# Residue replacements in a nanobody against an alanyl-tRNA synthetase domain protein

The target is the alanyl-tRNA synthetase class IIc N-terminal domain-containing protein from Mesangiospermae.

Target sequence: MKGIEKFKKTAQDVQGKIFRGQDAFILWDTYGFPLDLTQLMAEERGLAVDVEGFNIAMNEARERCHLSTA

Starting nanobody, numbered sequentially along the chain: DVQLVESGGGLVQPGGSLRLSCAYSGSSSRIYFMDWYRQAPGKERELVAGILIATYSGADSTNYADSVKGRFTISRDSAKNTVYLQMNSLKPEDTAVYYCNALARRGRGEYNYWGQGTQVTVSS

Predicted complex (target, then binder):
């Protein structure tokens, strides 16, 4: 629903063949759209997901949590 | 709101194996990381292995401390809400209390949760 629509809009705007890792992170973080589904749908459109960029974005969230530990 | 329960610790001989489990529950939060840490007496707590939770299938990215690479494997069973640490070729220096840790997001907040720990003792 919202995740699928966000994926489609993002994929439409891709320049080249790389689905940006930061965009995959937004799909997971904001829309709950898991990375493996993003990868599957991107591959169907000839796009490769930047998993390293995704991991970087996820680890930035982890670093923030270490500073804000409850 | 996240609850973590470790199990599977015990006493083993050098060269032996153990499998630790961390069951997580009680959360509407999205868990982003699950890590295993350990702390030996007189030492600082150290990261052992982590898993970045981002897939439906459970085929998530993992990382390991250099001291355990090739011997320990972290994995997840998403259907059981459980993370495992398979520990093979155990050495006396692996003796420690092992803690499960989860990073979760709820709304705009980020929260770090810890289990109570499970003792692993490797001794001849």
């Amino acid at each position: 629903m919202k995740g699928i629509e966000k994926f489609k809009k993002t994929a439409q705007d891709v320049q080249g063949k790389i689905f940006r890792g930061q965009d995959a992170f937004i799909l997971w973080d904001t829309y709950g759209f898991p990375l493996d589904l993003t990868q599957l749908m991107a591959e169907e459109r000839g796009l490769a997901v930047d998993v390293e960029g995704f991991n970087i974005a996820m680890n930035e969230a982890r670093e923030r949590c270490h500073l804000s530990t409850a | 709101d996240v609850q973590l329960v470790e199990s599977g610790g015990g006493l083993v001989q050098p060269g032996g194996s153990l499998r630790l489990s961390c069951a997580y529950s009680g959360s509407s939060s999205r868990i982003y990381f699950m890590d295993w840490y350990r702390q030996a007496p007189g030492k600082e707590r150290e990261l052992v292995a982590g898993i970045l939770i981002a897939t439906y299938s459970g085929a998530d990215s993992t990382n390991y401390a250099d001291s355990v690479k090739g011997r320990f494997t972290i994995s997840r069973d998403s259907a059981k809400n459980t993370v495992y640490l398979q520990m093979n070729s155990l050495k006396p220096e692996d003796t420690a209390v092992y803690y499960c840790n989860a990073l979760a997001r709820r709304g705009r907040g980020e929260y770090n949760y810890w289990g109570q720990g499970t003792q692993v003792t490797v001794s001849s």

All structures and effects below are computational predictions for the binding interface, not measurements.

## Mutant 1

Changing binder leucine 52 to tyrosine and arginine 105 to isoleucine gives a much lower predicted affinity than the starting design, which serves as the reference. There, Leu52 in CDR2 rests against target Asn55 and Met58, while Arg105 in CDR3 forms a salt bridge with target Asp29 and lies near the like-charged target Arg64. The mutant cannot be placed reliably on the target. Crowding by the ring or loss of the salt bridge could be responsible.

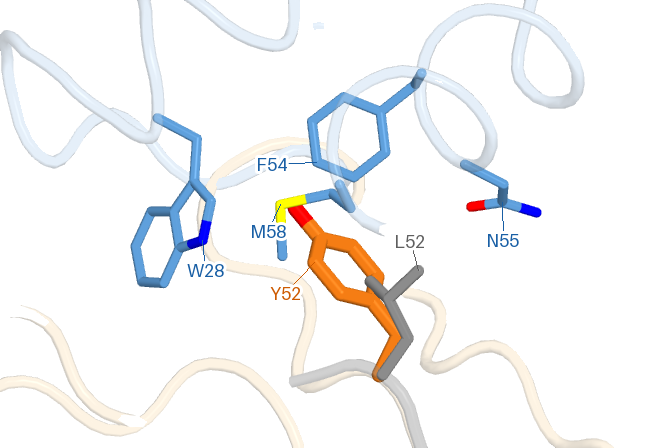
Leucine 52 to tyrosine, overlaid on the reference near target Trp28, Phe54, Asn55 and Met58, with the old side chain gray, the new one orange and target residues blue. These views use one predicted model apiece and draw its polar contacts as dashes; only those that persist from model to model count as bonds in the text.

## Mutant 2

Replacing binder asparagine 112 with threonine is predicted to be deleterious. Asn112, in CDR3, lies against target Cys65, whereas the mutant's binding mode is uncertain. The shorter, branched threonine may fit this helix surface less well, and the reference stands.

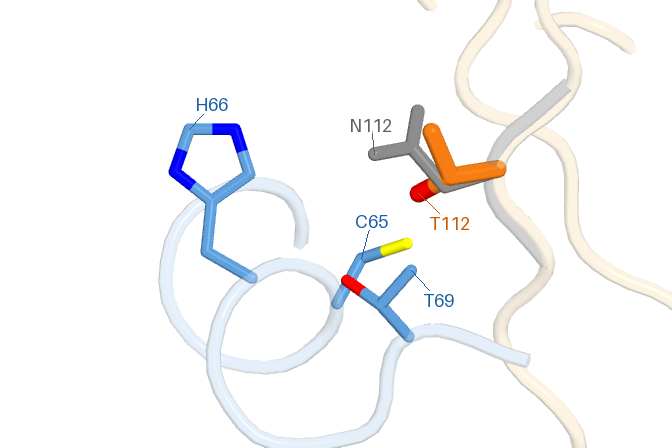
Asparagine 112 to threonine, overlaid on the reference beside target Cys65, His66 and Thr69.

## Mutant 3

With isoleucine 53 changed to valine and tyrosine 56 to phenylalanine, both in CDR2, the binder is predicted to bind better. The backbone hydrogen bonds survive, from position 53 to target Trp28 and from position 56 to target Asp36, so neither needs the original side chain.

The other contacts do not explain the gain. Position 56 loses its packing on target Pro34, binder Phe33 draws away from target Met58 and Asn59, and binder Leu103 leaves target Arg62. Binder Glu110 also approaches the like-charged target Asp29. Both replacements enter the new reference, with their separate effects unknown.

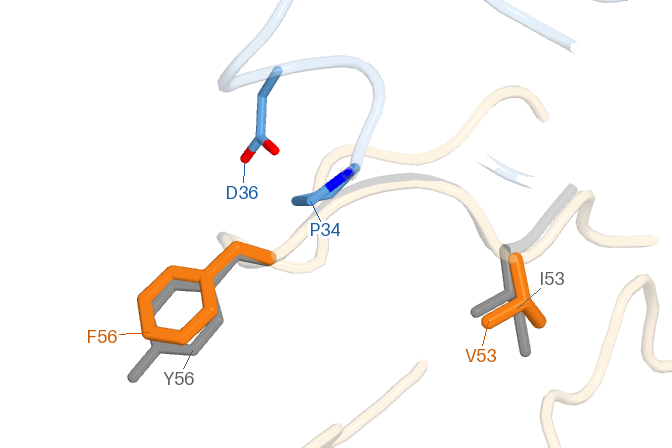
Tyrosine 56 to phenylalanine and isoleucine 53 to valine, with target Pro34 and Asp36.

## Mutant 4

Two CDR3 replacements, arginine 105 to tyrosine and asparagine 112 to lysine, have a strongly negative predicted effect. In the reference, binder Arg105 pairs with target Asp29, and binder Asn112 touches target Cys65 and Thr69. No dependable complex emerges for the mutant, and it is dropped. Tyrosine cannot form the salt bridge, and lysine brings positive charge to a helix already carrying target Arg62 and Arg64, so either could contribute.

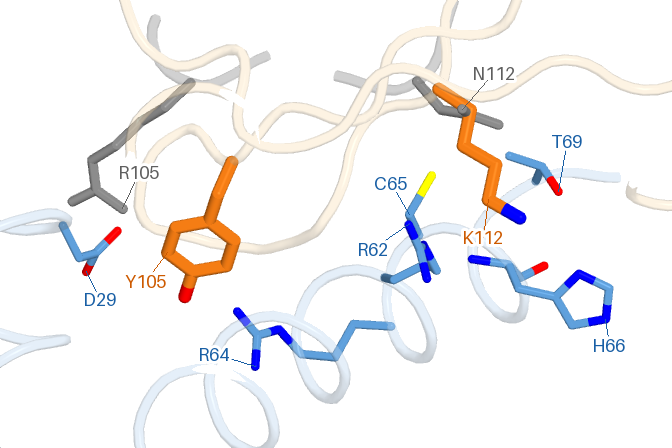
Arginine 105 to tyrosine and asparagine 112 to lysine, overlaid on the reference near target Asp29, Arg64, Cys65 and Thr69.

## Mutant 5

The binder with tyrosine 32 changed to arginine and threonine 55 to isoleucine ranks far worse. Tyr32 in CDR1 originally hydrogen bonds to target Asp29, and Thr55 in CDR2 sits against target Asp36. Arginine might seem a good partner for aspartate, but the mutant's placement is too uncertain to show any pairing. Isoleucine may also suit the acidic Asp36 poorly. Neither replacement is kept.

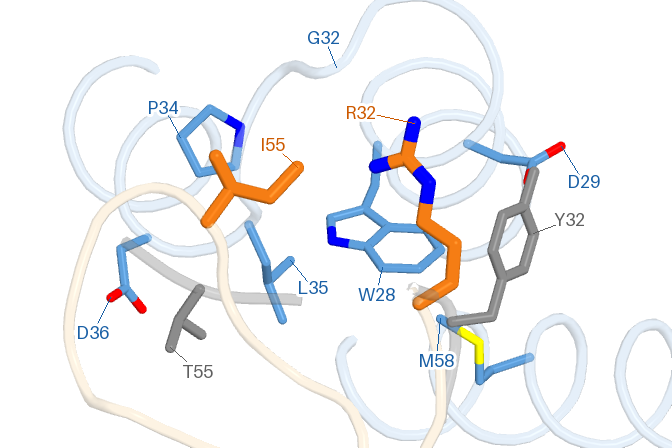
Tyrosine 32 to arginine and threonine 55 to isoleucine, with target Trp28, Asp29, Pro34 and Asp36.

## Mutant 6

Predicted affinity is far lower when binder glycine 50 is changed to isoleucine and threonine 55 to histidine. In the reference, these CDR2 residues respectively graze target Arg62 and contact target Asp36. The mutant has no well-defined position on the target and is discarded. Both replacements add bulk, and mutant 5 also enlarges position 55, which suggests limited room there without isolating the cause.

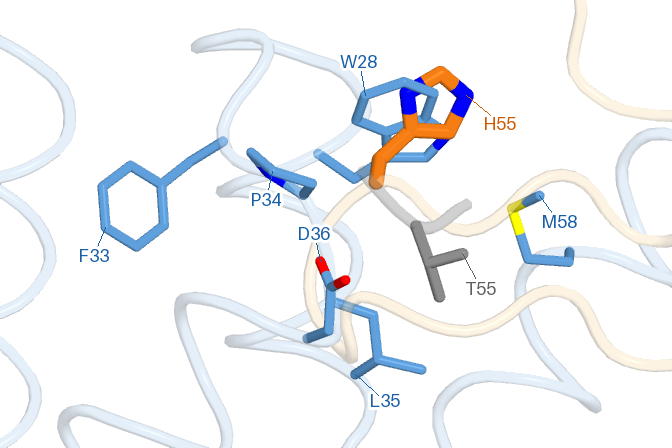
Threonine 55 to histidine, overlaid on the reference near target Pro34, Leu35 and Asp36.

## Mutant 7

Changing binder phenylalanine 56 to methionine and serine 57 to alanine is predicted to be neutral. Both CDR2 positions keep their backbone hydrogen bonds to target Asp36. Met56 adds packing on target Pro34, while Ala57 lacks the hydroxyl that serine offered to Asp36. These changes may offset each other, or the backbone may simply matter more than the side chains here. The reference is unchanged.

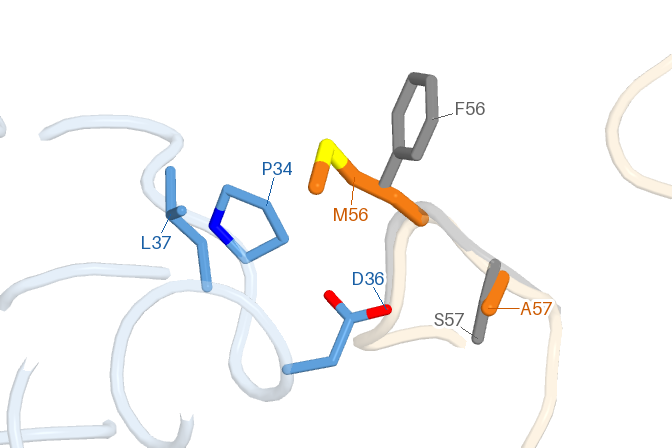
Phenylalanine 56 to methionine and serine 57 to alanine, with target Pro34, Asp36 and Leu37.

## Mutant 8

Replacing binder valine 53 with threonine gives a design predicted to bind worse. Val53 makes a backbone hydrogen bond to target Trp28, whereas Thr53 only brushes target Trp28 and Met58. Binder Phe56 regains target Pro34 and binder Glu110 moves away from target Asp29, but these shifts do not compensate. Because valine and threonine have similar shapes, the result suggests that this CDR2 position prefers a nonpolar side chain. Valine stays.

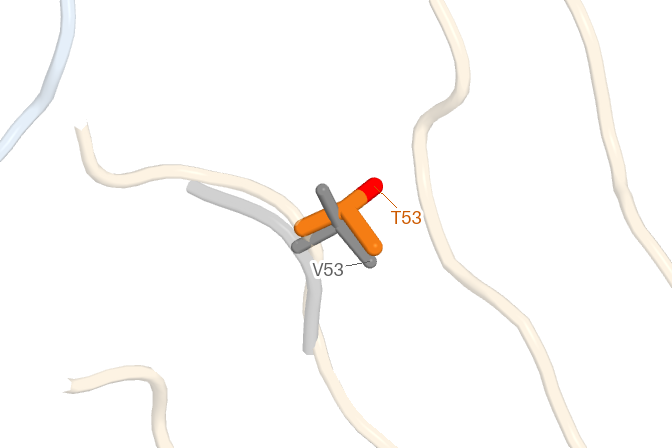
Valine 53 to threonine, with no target residue close enough to be drawn.

## Mutant 9

The replacement of binder alanine 54 with leucine is predicted to be highly deleterious. Ala54 in CDR2 forms a backbone-to-backbone hydrogen bond with target Leu35 and sets its methyl group against target Phe54. With leucine, no trustworthy binding mode is found. The site probably has too little space for a larger group while the backbones remain paired, and alanine is retained.

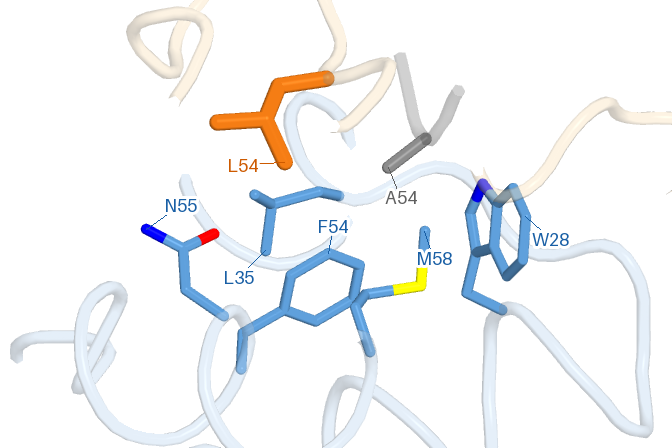
Alanine 54 to leucine, among target Trp28, Leu35, Phe54 and Met58.

## Mutant 10

Changing binder tyrosine 32 to leucine and glutamate 110 to tyrosine has a positive predicted effect. In CDR1, Leu32 trades the hydrogen bond to target Asp29 for nonpolar contact with target Trp28. In CDR3, Glu110 formed a salt bridge with target Arg64 but lay close to Asp29. Tyr110 gives up that bridge, hydrogen bonds to Asp29, and lies against both Asp29 and target Cys65.

Binder Arg30, Phe33 and Phe56 gain contact with target Gly32, Met58 and Pro34, respectively, while binder Asn112 loses Cys65. Relief of charge repulsion and added packing plausibly explain the gain, although neither replacement is tested alone. This mutant becomes the reference.

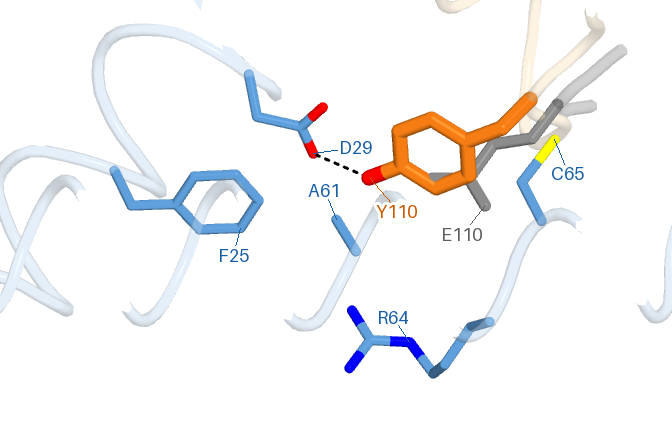
Glutamate 110 to tyrosine, with target Phe25, Asp29, Arg64 and Cys65.

## Mutant 11

With alanine 54 changed to tyrosine, the binder is predicted to bind much worse. The reference's backbone pairing with target Leu35 and contact with target Phe54 give way to an unresolved binding mode. Both an aliphatic and an aromatic enlargement are unfavorable on their own, which supports a tight size limit. Ala54 remains.

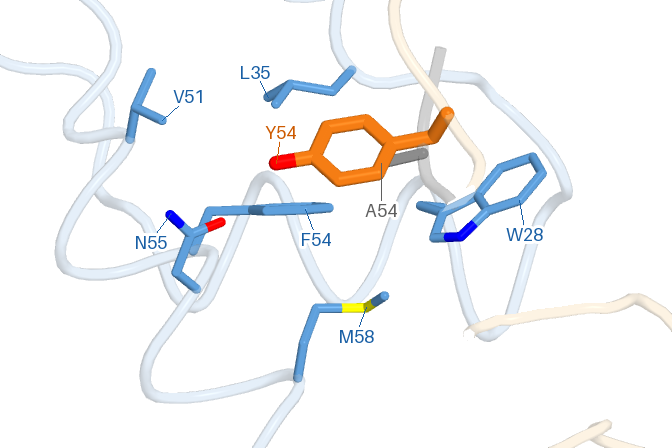
Alanine 54 to tyrosine, overlaid on the reference among target Trp28, Leu35, Phe54 and Met58.

## Mutant 12

Replacing binder phenylalanine 33 with leucine and leucine 52 with isoleucine ranks far worse than the reference. Phe33 in CDR1 covers target Met58, Asn59 and Arg62, and Leu52 in CDR2 meets target Phe54, Asn55 and Met58 on the same helix. The mutant's position cannot be established, and it is set aside. Both replacements preserve hydrophobicity, so shape probably matters at one or both sites.

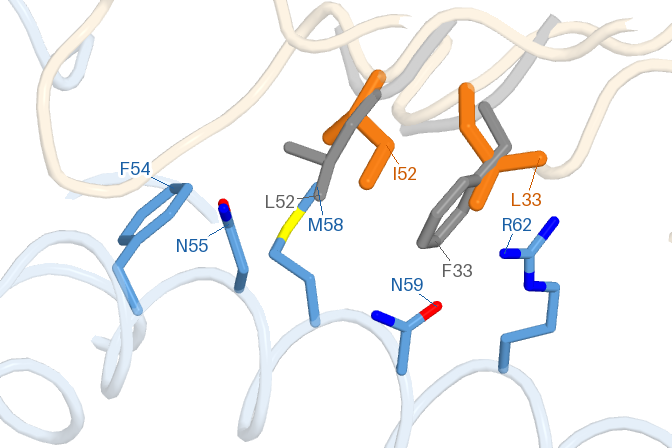
Phenylalanine 33 to leucine and leucine 52 to isoleucine, overlaid on the reference along target Phe54, Asn55, Met58, Asn59 and Arg62.

## Mutant 13

Predicted affinity is lower after changing binder arginine 105 to tyrosine and tyrosine 110 to leucine. In the reference, both CDR3 residues hydrogen bond to and pack against target Asp29, with Arg105 adding a salt bridge and Tyr110 reaching target Cys65. The mutant docks differently: Tyr105 hydrogen bonds to target Asp50 and touches target Glu52, while Leu110 meets target Ile18. Removing both partners of Asp29 may release CDR3 from its site. Neither replacement is carried forward.

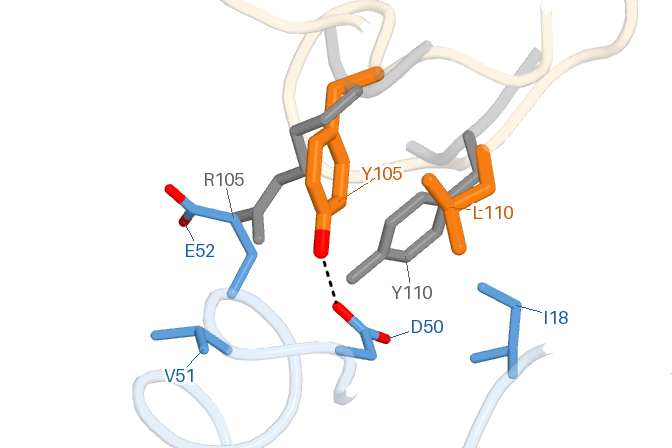
Arginine 105 to tyrosine and tyrosine 110 to leucine, with the binders superimposed near target Ile18, Asp50 and Glu52.

## Mutant 14

Changing binder leucine 103 to glycine in CDR3 is predicted to be beneficial. Leu103 lies against target Arg62 and Cys65, whereas Gly103 makes only marginal contact with Cys65. Binder Phe33 exchanges target Met58 for target Cys65 and His66, and binder Asn101 gains a hydrogen bond to His66. Removing the side chain appears to let neighboring residues settle against this end of the helix. Gly103 joins the reference.

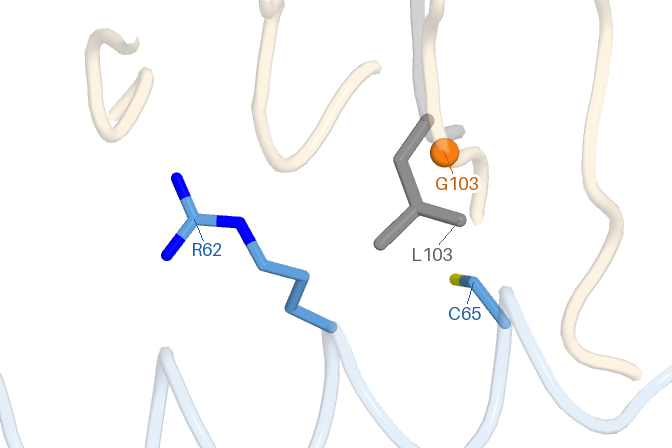
Leucine 103 to glycine, beside target Arg62 and Cys65.

## Mutant 15

The binder with serine 57 changed to tyrosine in CDR2 ranks better. Position 57 loses its side-chain hydrogen bond to target Asp36 but keeps the backbone one. Binder Gly58 adds a backbone hydrogen bond to Asp36, and binder Phe56 gains contact with target Trp28. The ring itself shows no packing on the target, so the benefit may come from a reshaped loop. As in mutant 7, the serine hydroxyl appears dispensable. Tyr57 is carried forward.

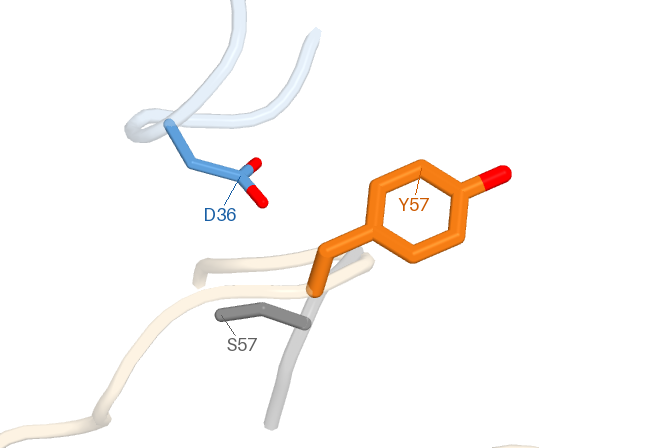
Serine 57 to tyrosine, beside target Asp36.

## Mutant 16

Changing binder valine 53 to threonine and tyrosine 111 to tryptophan has a negative predicted effect. Thr53 here keeps the backbone hydrogen bond to target Trp28, and CDR3 position 111 only skims target Cys65 and Ser68 with either ring. The contacts therefore do not explain the loss. It agrees with the cost of threonine in mutant 8, although tryptophan may contribute, and the reference is retained.

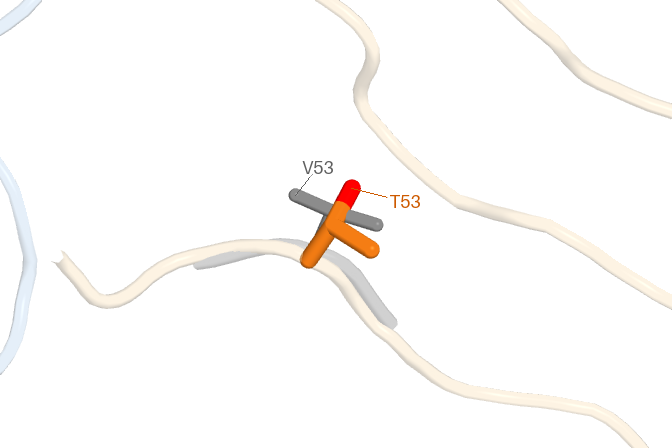
Valine 53 to threonine and tyrosine 111 to tryptophan, with no target residue close enough to be drawn.

## Final design and target preferences

Mutant 15 is the best design overall, with a confidently modelled interface and a far higher predicted affinity than the start. It carries Leu32, Val53, Phe56, Tyr57, Gly103 and Tyr110.

Final sequence: DVQLVESGGGLVQPGGSLRLSCAYSGSSSRILFMDWYRQAPGKERELVAGILVATFYGADSTNYADSVKGRFTISRDSAKNTVYLQMNSLKPEDTAVYYCNAGARRGRGYYNYWGQGTQVTVSS

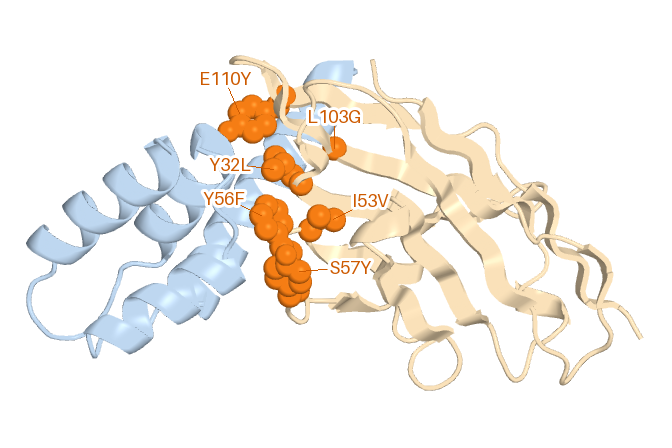
The whole final complex, with the target pale blue, the binder pale orange and side chains that differ from the start as orange spheres.

The predictions favor a CDR2 whose backbone hydrogen bonds to target Trp28, Leu35 and Asp36. Binder position 54 should stay as small as alanine, and position 53 does better with valine than threonine. Positions 56 and 57 tolerate more variety, with phenylalanine and tyrosine the best combination tried.

Around target Asp29, the predictions favor binder Arg105 for the salt bridge and Tyr110 for hydrogen bonding and packing, although both are changed only in double mutants. Along the target helix that runs from Phe54 to Thr69, they favor binder Leu52, Phe33 and Asn112, with glycine at 103 apparently leaving room for close approach. Binder Arg30, on target Trp28 and Asp29, and binder Asp35, paired with target Arg62, also contribute contacts but are never varied.

The clearest replacements to avoid are bulky residues at binder position 54 and threonine at 53 or 112. On the weaker evidence of double mutants, the predictions also discourage enlarging position 50 or 55, reshaping Phe33 or Leu52, removing Arg105, and placing an acidic side chain near target Asp29.